# Mutants of a minibinder against a DUF4847 protein

The target was a DUF4847 domain-containing protein from Bacteroidaceae.

Target sequence: MKLDIRKYIRCLLFVLPFLLSSCNQEDDINEIFVSGQWQLVNYYTGIDWNNYNANAKPTYTKPEDLKVINAFSIMFNDDGTVQGNIENGTYSGKWQANAKDRSIRITQIECTVSLSGKNKEFIDKLKNVQFYQGDNIMLRLAPNERTTCMQFRH

Starting binder sequence: SQKKLLRTYKKLYKEYKEIQKEFKKIQKEKSIEKTKKLLEKAEDLLDRSYKFVKKAIKEGAIDKILNKTSYLVFKIEDIIARIMIFLLELKEAQ

Predicted complex (target, then binder):
Amino acid sequence: MKLDIRKYIRCLLFVLPFLLSSCNQEDDINEIFVSGQWQLVNYYTGIDWNNYNANAKPTYTKPEDLKVINAFSIMFNDDGTVQGNIENGTYSGKWQANAKDRSIRITQIECTVSLSGKNKEFIDKLKNVQFYQGDNIMLRLAPNERTTCMQFRH
Amino acid sequence: SQKKLLRTYKKLYKEYKEIQKEFKKIQKEKSIEKTKKLLEKAEDLLDRSYKFVKKAIKEGAIDKILNKTSYLVFKIEDIIARIMIFLLELKEAQ
């Protein structure tokens, strides 16, 4: 028997760290995004993900505005498509995310209505998201600077 | 200490749960005055929760406590928005 047990043990040690790291990171994308419909809560400014958003300020504070934007939604599908509700219409597009750098892109957005006001604001911000933070309960999408975000709930 | 920080978090979370329960009752009662009073209570809790996040960061809280507190702030902001929308609807119905 030519097989050395020490050689076998060394091979197992090299493989285990890679498998654990890869599995944990890759599994989070579907659990986060493909978890049901996301409703927009608000936009926030003065955020800092490295400081737990301690100085975050909501963009909308009036109930009339909140009633409108809380109806905006996102549904991410596992086939790479995305769709949602906006005021008096819908939108669709494509999405792609990477767990290693927590990046996300939403592209090829098409809307069923002309964009103005809060609809235009929402769609323009979606087009500019580059990073995400959260889990299957709370989702934040932000542009590159991460000083502002879109915050979602189920 | 981390134990004291966690205990403060739990007190804030308990207050949030009480606001949640009170909001359910108020939705059945449809009282403008009780809804306004609950909104003020929730806004005070939000202010104290933001101050706690800043204090916890300054005191070197572990990520677990800071993440829990950040989620709590998010939940408080959400229920404030729901209370404000409900108050608007009550006023429009009268």
């Amino acid at each position: 028997m030519k097989l050395d047990i020490r050689k076998y043990i060394r091979c197992l040690l090299f493989v285990l760290p890679f498998l654990l790291s890869s599995c944990n990171q890759e599994d989070d994308i579907n659990e986060i995004f493909v978890s049901g419909q996301w409703q927009l809560v608000n936009y926030y400014t003065g955020i800092d993900w490295n400081n737990y958003n301690a100085n975050a300020k909501p963009t909308y504070t009036k109930p009339e505005d909140l009633k409108v934007i809380n109806a905006f939604s996102i549904m991410f599908n596992d086939d790479g498509t995305v769709q949602g509700n906006i005021e008096n219409g819908t939108y669709s597009g494509k999405w792609q995310a990477n767990a290693k750098d927590r990046s996300i892109r939403i592209t090829q957005i098409e809307c069923t209505v002309s964009l103005s006001g809060k609809n235009k604001e929402f769609i323009d911000k979606l087009k500019n998201v580059q990073f995400y933070q959260g889990d299957n309960i709370m989702l934040r999408l932000a542009p590159n600077e991460r000083t502002t975000c879109m915050q979602f709930r189920h | 200490s981390q134990k004291k920080l966690l205990r403060t978090y739990k007190k804030l979370y308990k207050e949030y749960k009480e606001i949640q329960k009170e909001f359910k009752k108020i939705q059945k009662e449809k009282s403008i005055e009780k809804t306004k009073k609950l909104l003020e209570k929730a806004e005070d809790l939000l202010d104290r929760s933001y101050k706690f996040v800043k204090k916890a960061i300054k005191e070197g809280a572990i990520d677990k406590i800071l993440n829990k507190t950040s989620y709590l702030v998010f939940k408080i902001e959400d229920i404030i928005a729901r209370i404000m929308i409900f108050l608007l609807e009550l006023k429009e119905a009268q």

All structures and binding outcomes here were computed, not measured.

1. The mutation L88->N replaced a leucine in binder helix 3 that lay against target P63 and E64. Introducing it brought a steep decline in predicted binding. The mutant could not be placed reliably on the target, perhaps because a polar amide covered the proline ring less well than a nonpolar side chain. The starting sequence remained the working design.

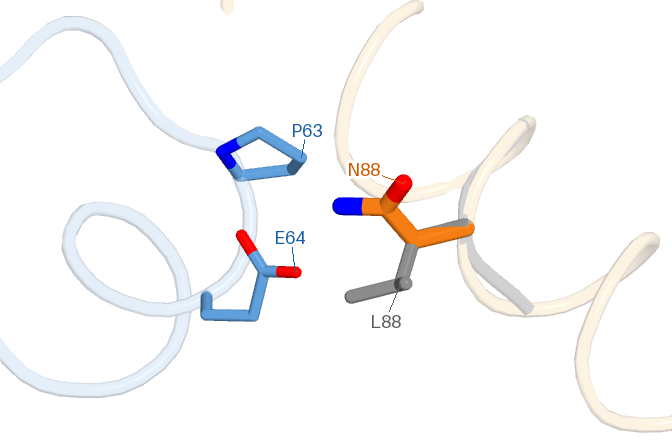
L88->N overlaid on the earlier pose by target P63 and E64, with the old side chain gray, the new one orange and target residues blue. Each close-up shows one of several predicted models, with close polar atoms joined by dashes; the text follows the consensus of the predictions, so the two can differ.

2. This mutant combined R82->Q with L88->F in helix 3. R82 sat near the like charge of target R153, and L88 against target P63 and E64. Essentially no effect on affinity was predicted. Q82 only grazed R153, while F88 kept the leucine's partners, suggesting that this patch accepted another large nonpolar residue. The pair was not kept.

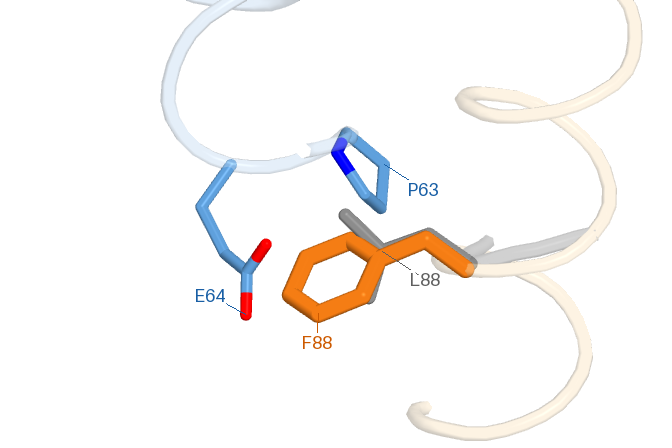
L88->F beside target P63 and E64.

3. Y50->Q, in helix 2, was paired with E77->F, in helix 3. Y50 hydrogen-bonded to the backbone of target A56, and E77 both touched and hydrogen-bonded to target Y44. In the modelled complex, the mutant bound far more favorably than the working design. Q50 preserved the backbone bond, F77 nestled against target Y44, A56 and P58, and binder R82 gained packing against target R153. A ring probably suited the largely nonpolar surface around Y44 better than a carboxylate, although neither mutation was tested alone. Both entered the working design.

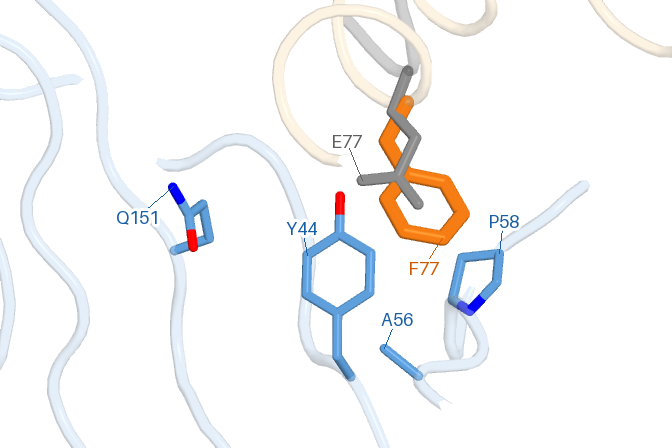
E77->F among target Y44, A56, P58 and Q151.

4. Y71->K and F77->I replaced two rings on helix 3, the first resting on target M138 and the second on target Y44, A56 and P58. Predicted binding was greatly diminished. K71 stayed on M138 and formed a salt bridge with target D135, but I77 reached only Y44, and helix 2 lost contacts with target Y52, A54 and A56. The new charge pair apparently could not make up for these losses. Both mutations were dropped.

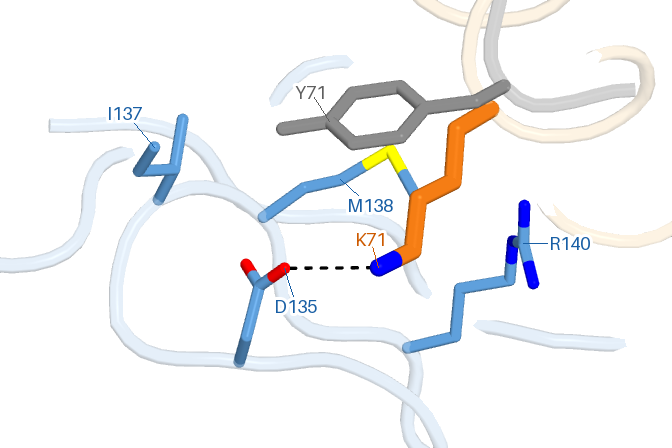
Y71->K near target D135, I137, M138 and R140.

5. L66->F and Y71->V altered helix 3 residues that touched target Y52 and M138, respectively. Introducing them produced a large decline in computed binding. F66 reached target N51 as well as Y52, but V71 scarcely met M138, and binder D63 lost its hydrogen bond to Y52. Either exposing the methionine or crowding the Y52 loop could have been responsible. The working design was unchanged.

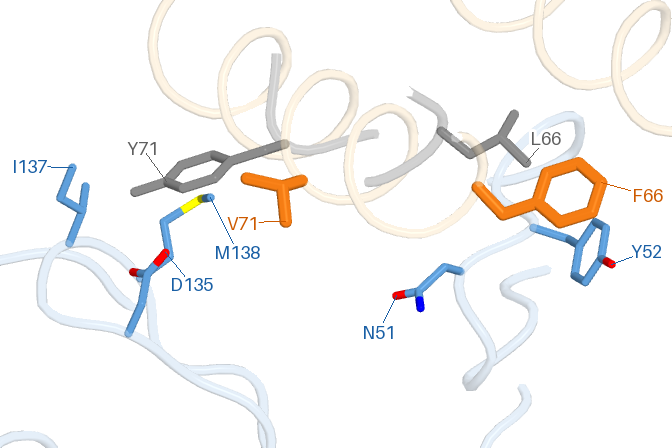
L66->F and Y71->V with target N51, Y52, D135 and M138.

6. V53->L enlarged a helix 2 residue lying on target A54, while R82->Q removed a positive charge that pressed against target R153. The expected effect on affinity was beneficial. L53 stayed on A54, Q82 merely brushed R153, and binder D63 and E89 gained packing against target Y52 and K67, respectively. Fuller coverage of the alanine and less repulsion may both have helped, though R82->Q had brought no gain alongside L88->F. Both mutations were carried forward.

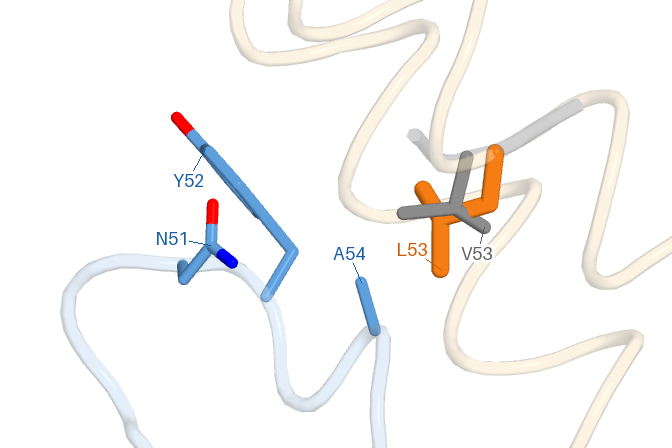
V53->L beside target N51, Y52 and A54.

7. F74->N and D78->G shortened two side chains in the middle of helix 3. F74 sat among target Y44, N53, A56, M138, R140 and Q151, while D78 touched target V41 and formed a salt bridge with target R153. The mutant was modelled to bind far less favorably than the working design. N74 hydrogen-bonded to R140 and Q151 but gave up most of the ring's packing, and G78 hardly reached V41. The vacated pocket was a likely cause, and glycine may also have destabilized the helix. Neither mutation was retained.

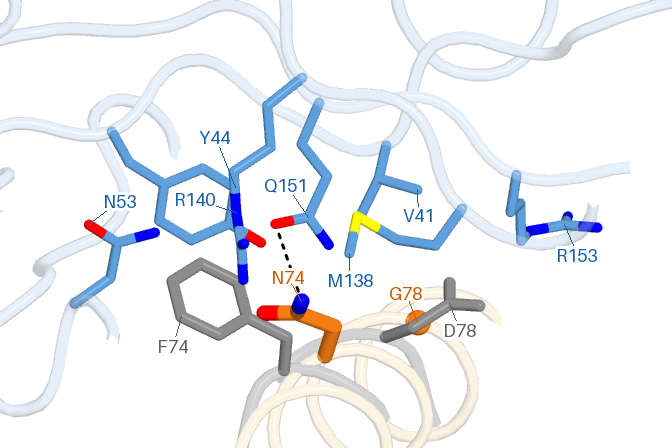
F74->N and D78->G with target V41, Y44, M138, R140, Q151 and R153.

8. I57->R was combined with D78->L. I57, in helix 2, lay against target N51 and Y52, and D78 against target V41 and R153. Computed binding was sharply diminished. No dependable bound arrangement emerged, so contacts could not explain the result. A long, charged arginine or a bulkier leucine may have fitted poorly. The working design stood.

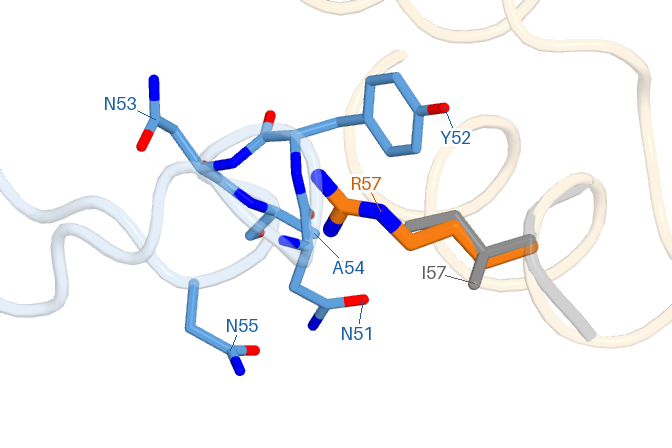
I57->R overlaid on the earlier pose by the target loop from N51 to N55.

9. N67->K changed a helix 3 residue that leaned on target Y52. Introducing it gave no appreciable shift in predicted binding. The lysine leaned on the same ring, while binder M84 lost touch with target K62. This position seemed to accept either a neutral or a positive side chain, and the asparagine was kept.

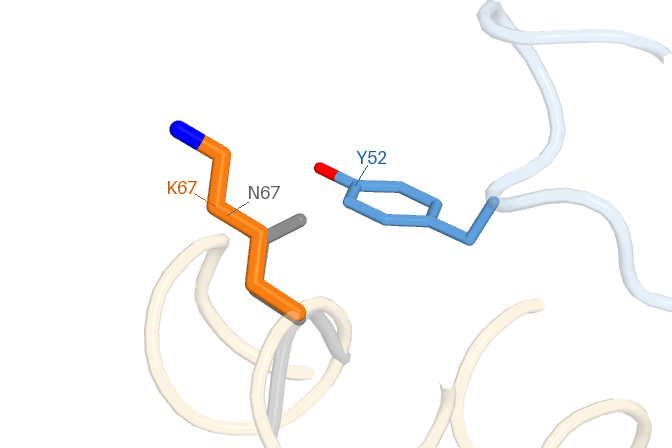
Binder N67->K beside target Y52.

10. F77->Y added a hydroxyl to the ring that met target Y44, A56 and P58. Little or no effect on affinity was expected. Y77 still covered Y44 and P58 and hydrogen-bonded to the A56 backbone, but binder Q50 lost its bonds to the backbone of target A54 and A56. With the aromatic packing preserved, these changes may have cancelled out. F77 stayed.

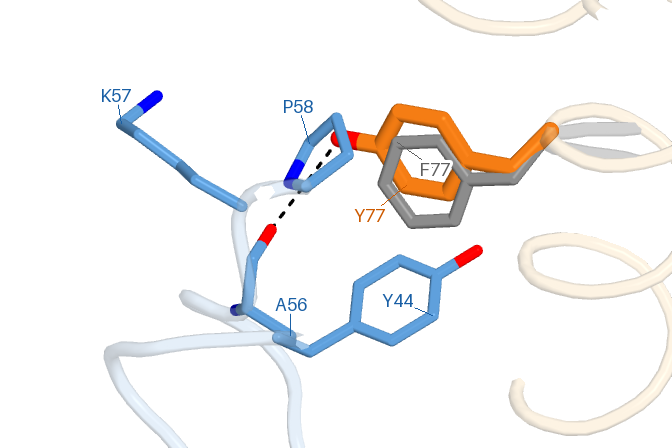
F77->Y among target Y44, A56, K57 and P58.

11. A81->S replaced a helix 3 alanine that touched target L66. In the computed complex, the mutant bound about as favorably as the working design. S81 kept that contact, probably because it was nearly as small, although binder M84 parted from target K62. The alanine was retained.

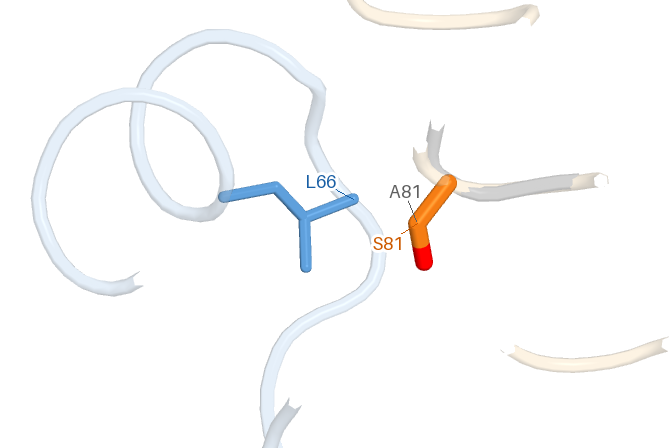
A81->S against target L66.

12. F74->V and I85->R were made together in helix 3. F74 filled the pocket lined by target Y44, M138 and their neighbors, and I85 lay on target L66 and K67. Predicted binding was severely diminished. V74 met only target M138 and Q151, while R85 skimmed target P63, K67 and N70. Nonpolar packing thinned at both sites, and either loss might have dominated. The pair was discarded.

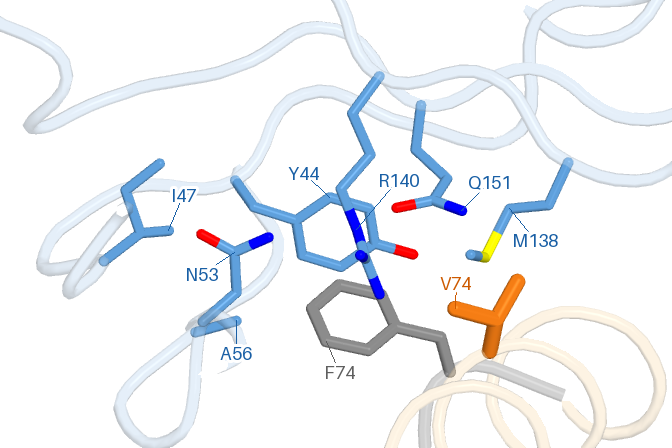
F74->V among target Y44, N53, A56, M138, R140 and Q151.

13. F77->L accompanied M84->Y, farther along helix 3. F77 covered target Y44, A56 and P58, and M84 touched target K62 and P63. Introducing the pair led to a decline in modelled binding. L77 no longer reached A56, and Y84 held only P63. Leucine may have covered the surface less well than a flat ring, but the two effects could not be separated. Neither mutation was adopted.

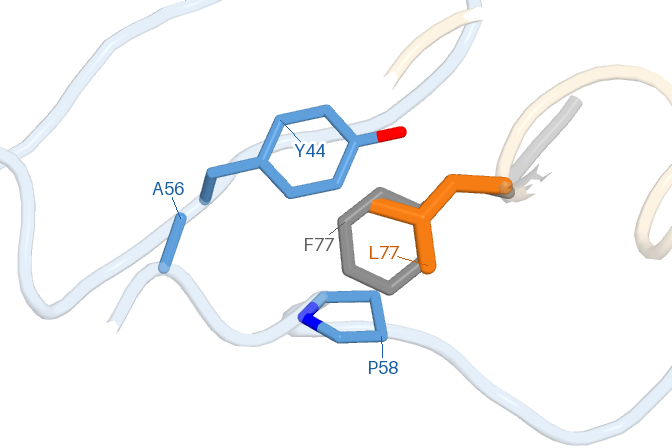
F77->L beside target Y44, A56 and P58.

14. D78->S removed the carboxylate that lay against target V41 and paired with target R153. The predicted effect on affinity was beneficial. S78 kept the V41 contact without the salt bridge. Binder Y71 and L88 gained packing against target D135 and K67, respectively, and the backbone of binder F74 hydrogen-bonded to target Q151. A small neutral residue may have let the helix settle better while avoiding a partly buried charge. This mutant became the working design.

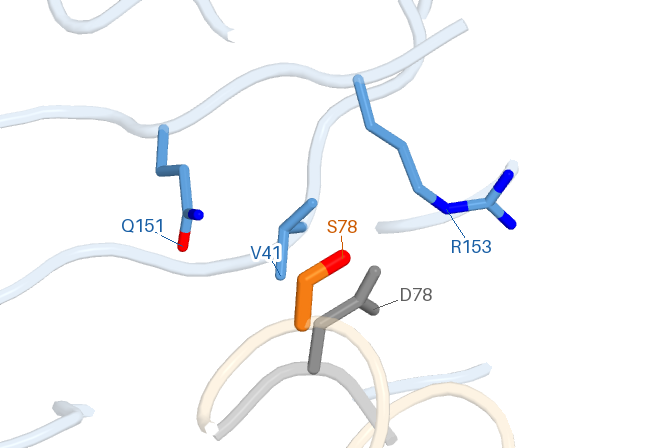
D78->S near target V41, Q151 and R153.

15. F74->D and A81->I replaced the ring lodged between target Y44 and M138 and the alanine facing target L66. The mutant was predicted to bind far less favorably than the working design. Its position on the target was too uncertain to assign contacts. A charge in the ring's pocket or excess bulk against L66 could have been the cause. Both mutations were rejected.

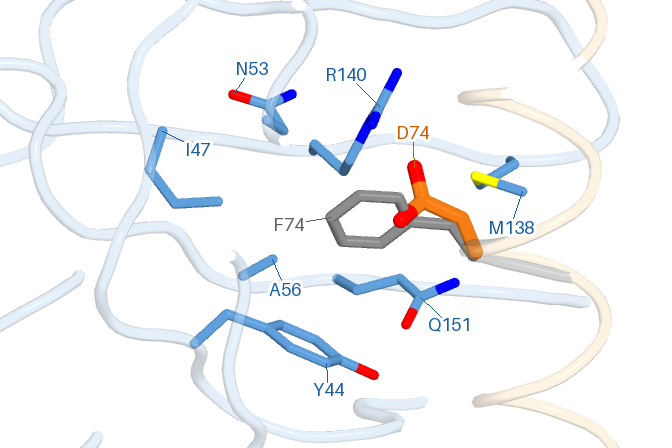
F74->D overlaid on the earlier pose among target Y44, M138, R140 and Q151.

The best design overall was mutant 14, which carried Y50->Q, V53->L, E77->F, D78->S and R82->Q. It was predicted to bind far better than the start, with a confidently modelled interface.

Final binder sequence: SQKKLLRTYKKLYKEYKEIQKEFKKIQKEKSIEKTKKLLEKAEDLLDRSQKFLKKAIKEGAIDKILNKTSYLVFKIFSIIAQIMIFLLELKEAQ

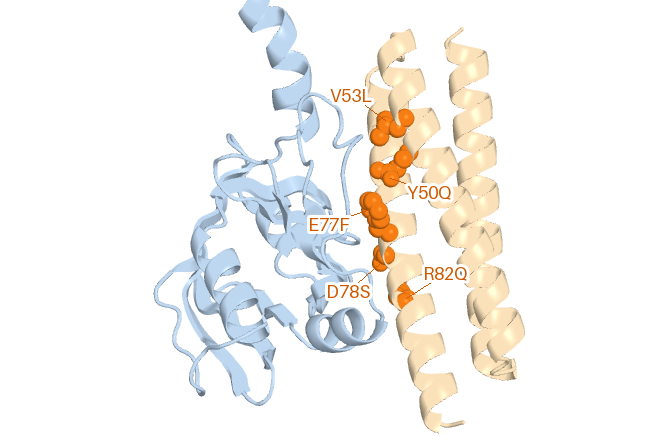
The final complex, with the target pale blue, the binder pale orange and side chains that differ from the start as orange spheres.

The predictions favored a largely nonpolar face on binder helix 3: phenylalanine at 74 in the pocket around target Y44 and M138, phenylalanine or tyrosine at 77 over target Y44 and P58, and tyrosine at 71 on target M138. Isoleucine at 85 and leucine or phenylalanine at 88 covered the target helix from P63 to K67. Between these anchors, small neutral residues were favored, namely serine at 78 and alanine or serine at 81. On helix 2, Q50, L53 and I57 held the target loop from N51 to A56.

The clearest thing to avoid was asparagine at binder position 88. Paired mutations also argued, less directly, against losing the rings at 71, 74 or 77, and against arginine at 57 or 85 and possibly at 82, beside target R153.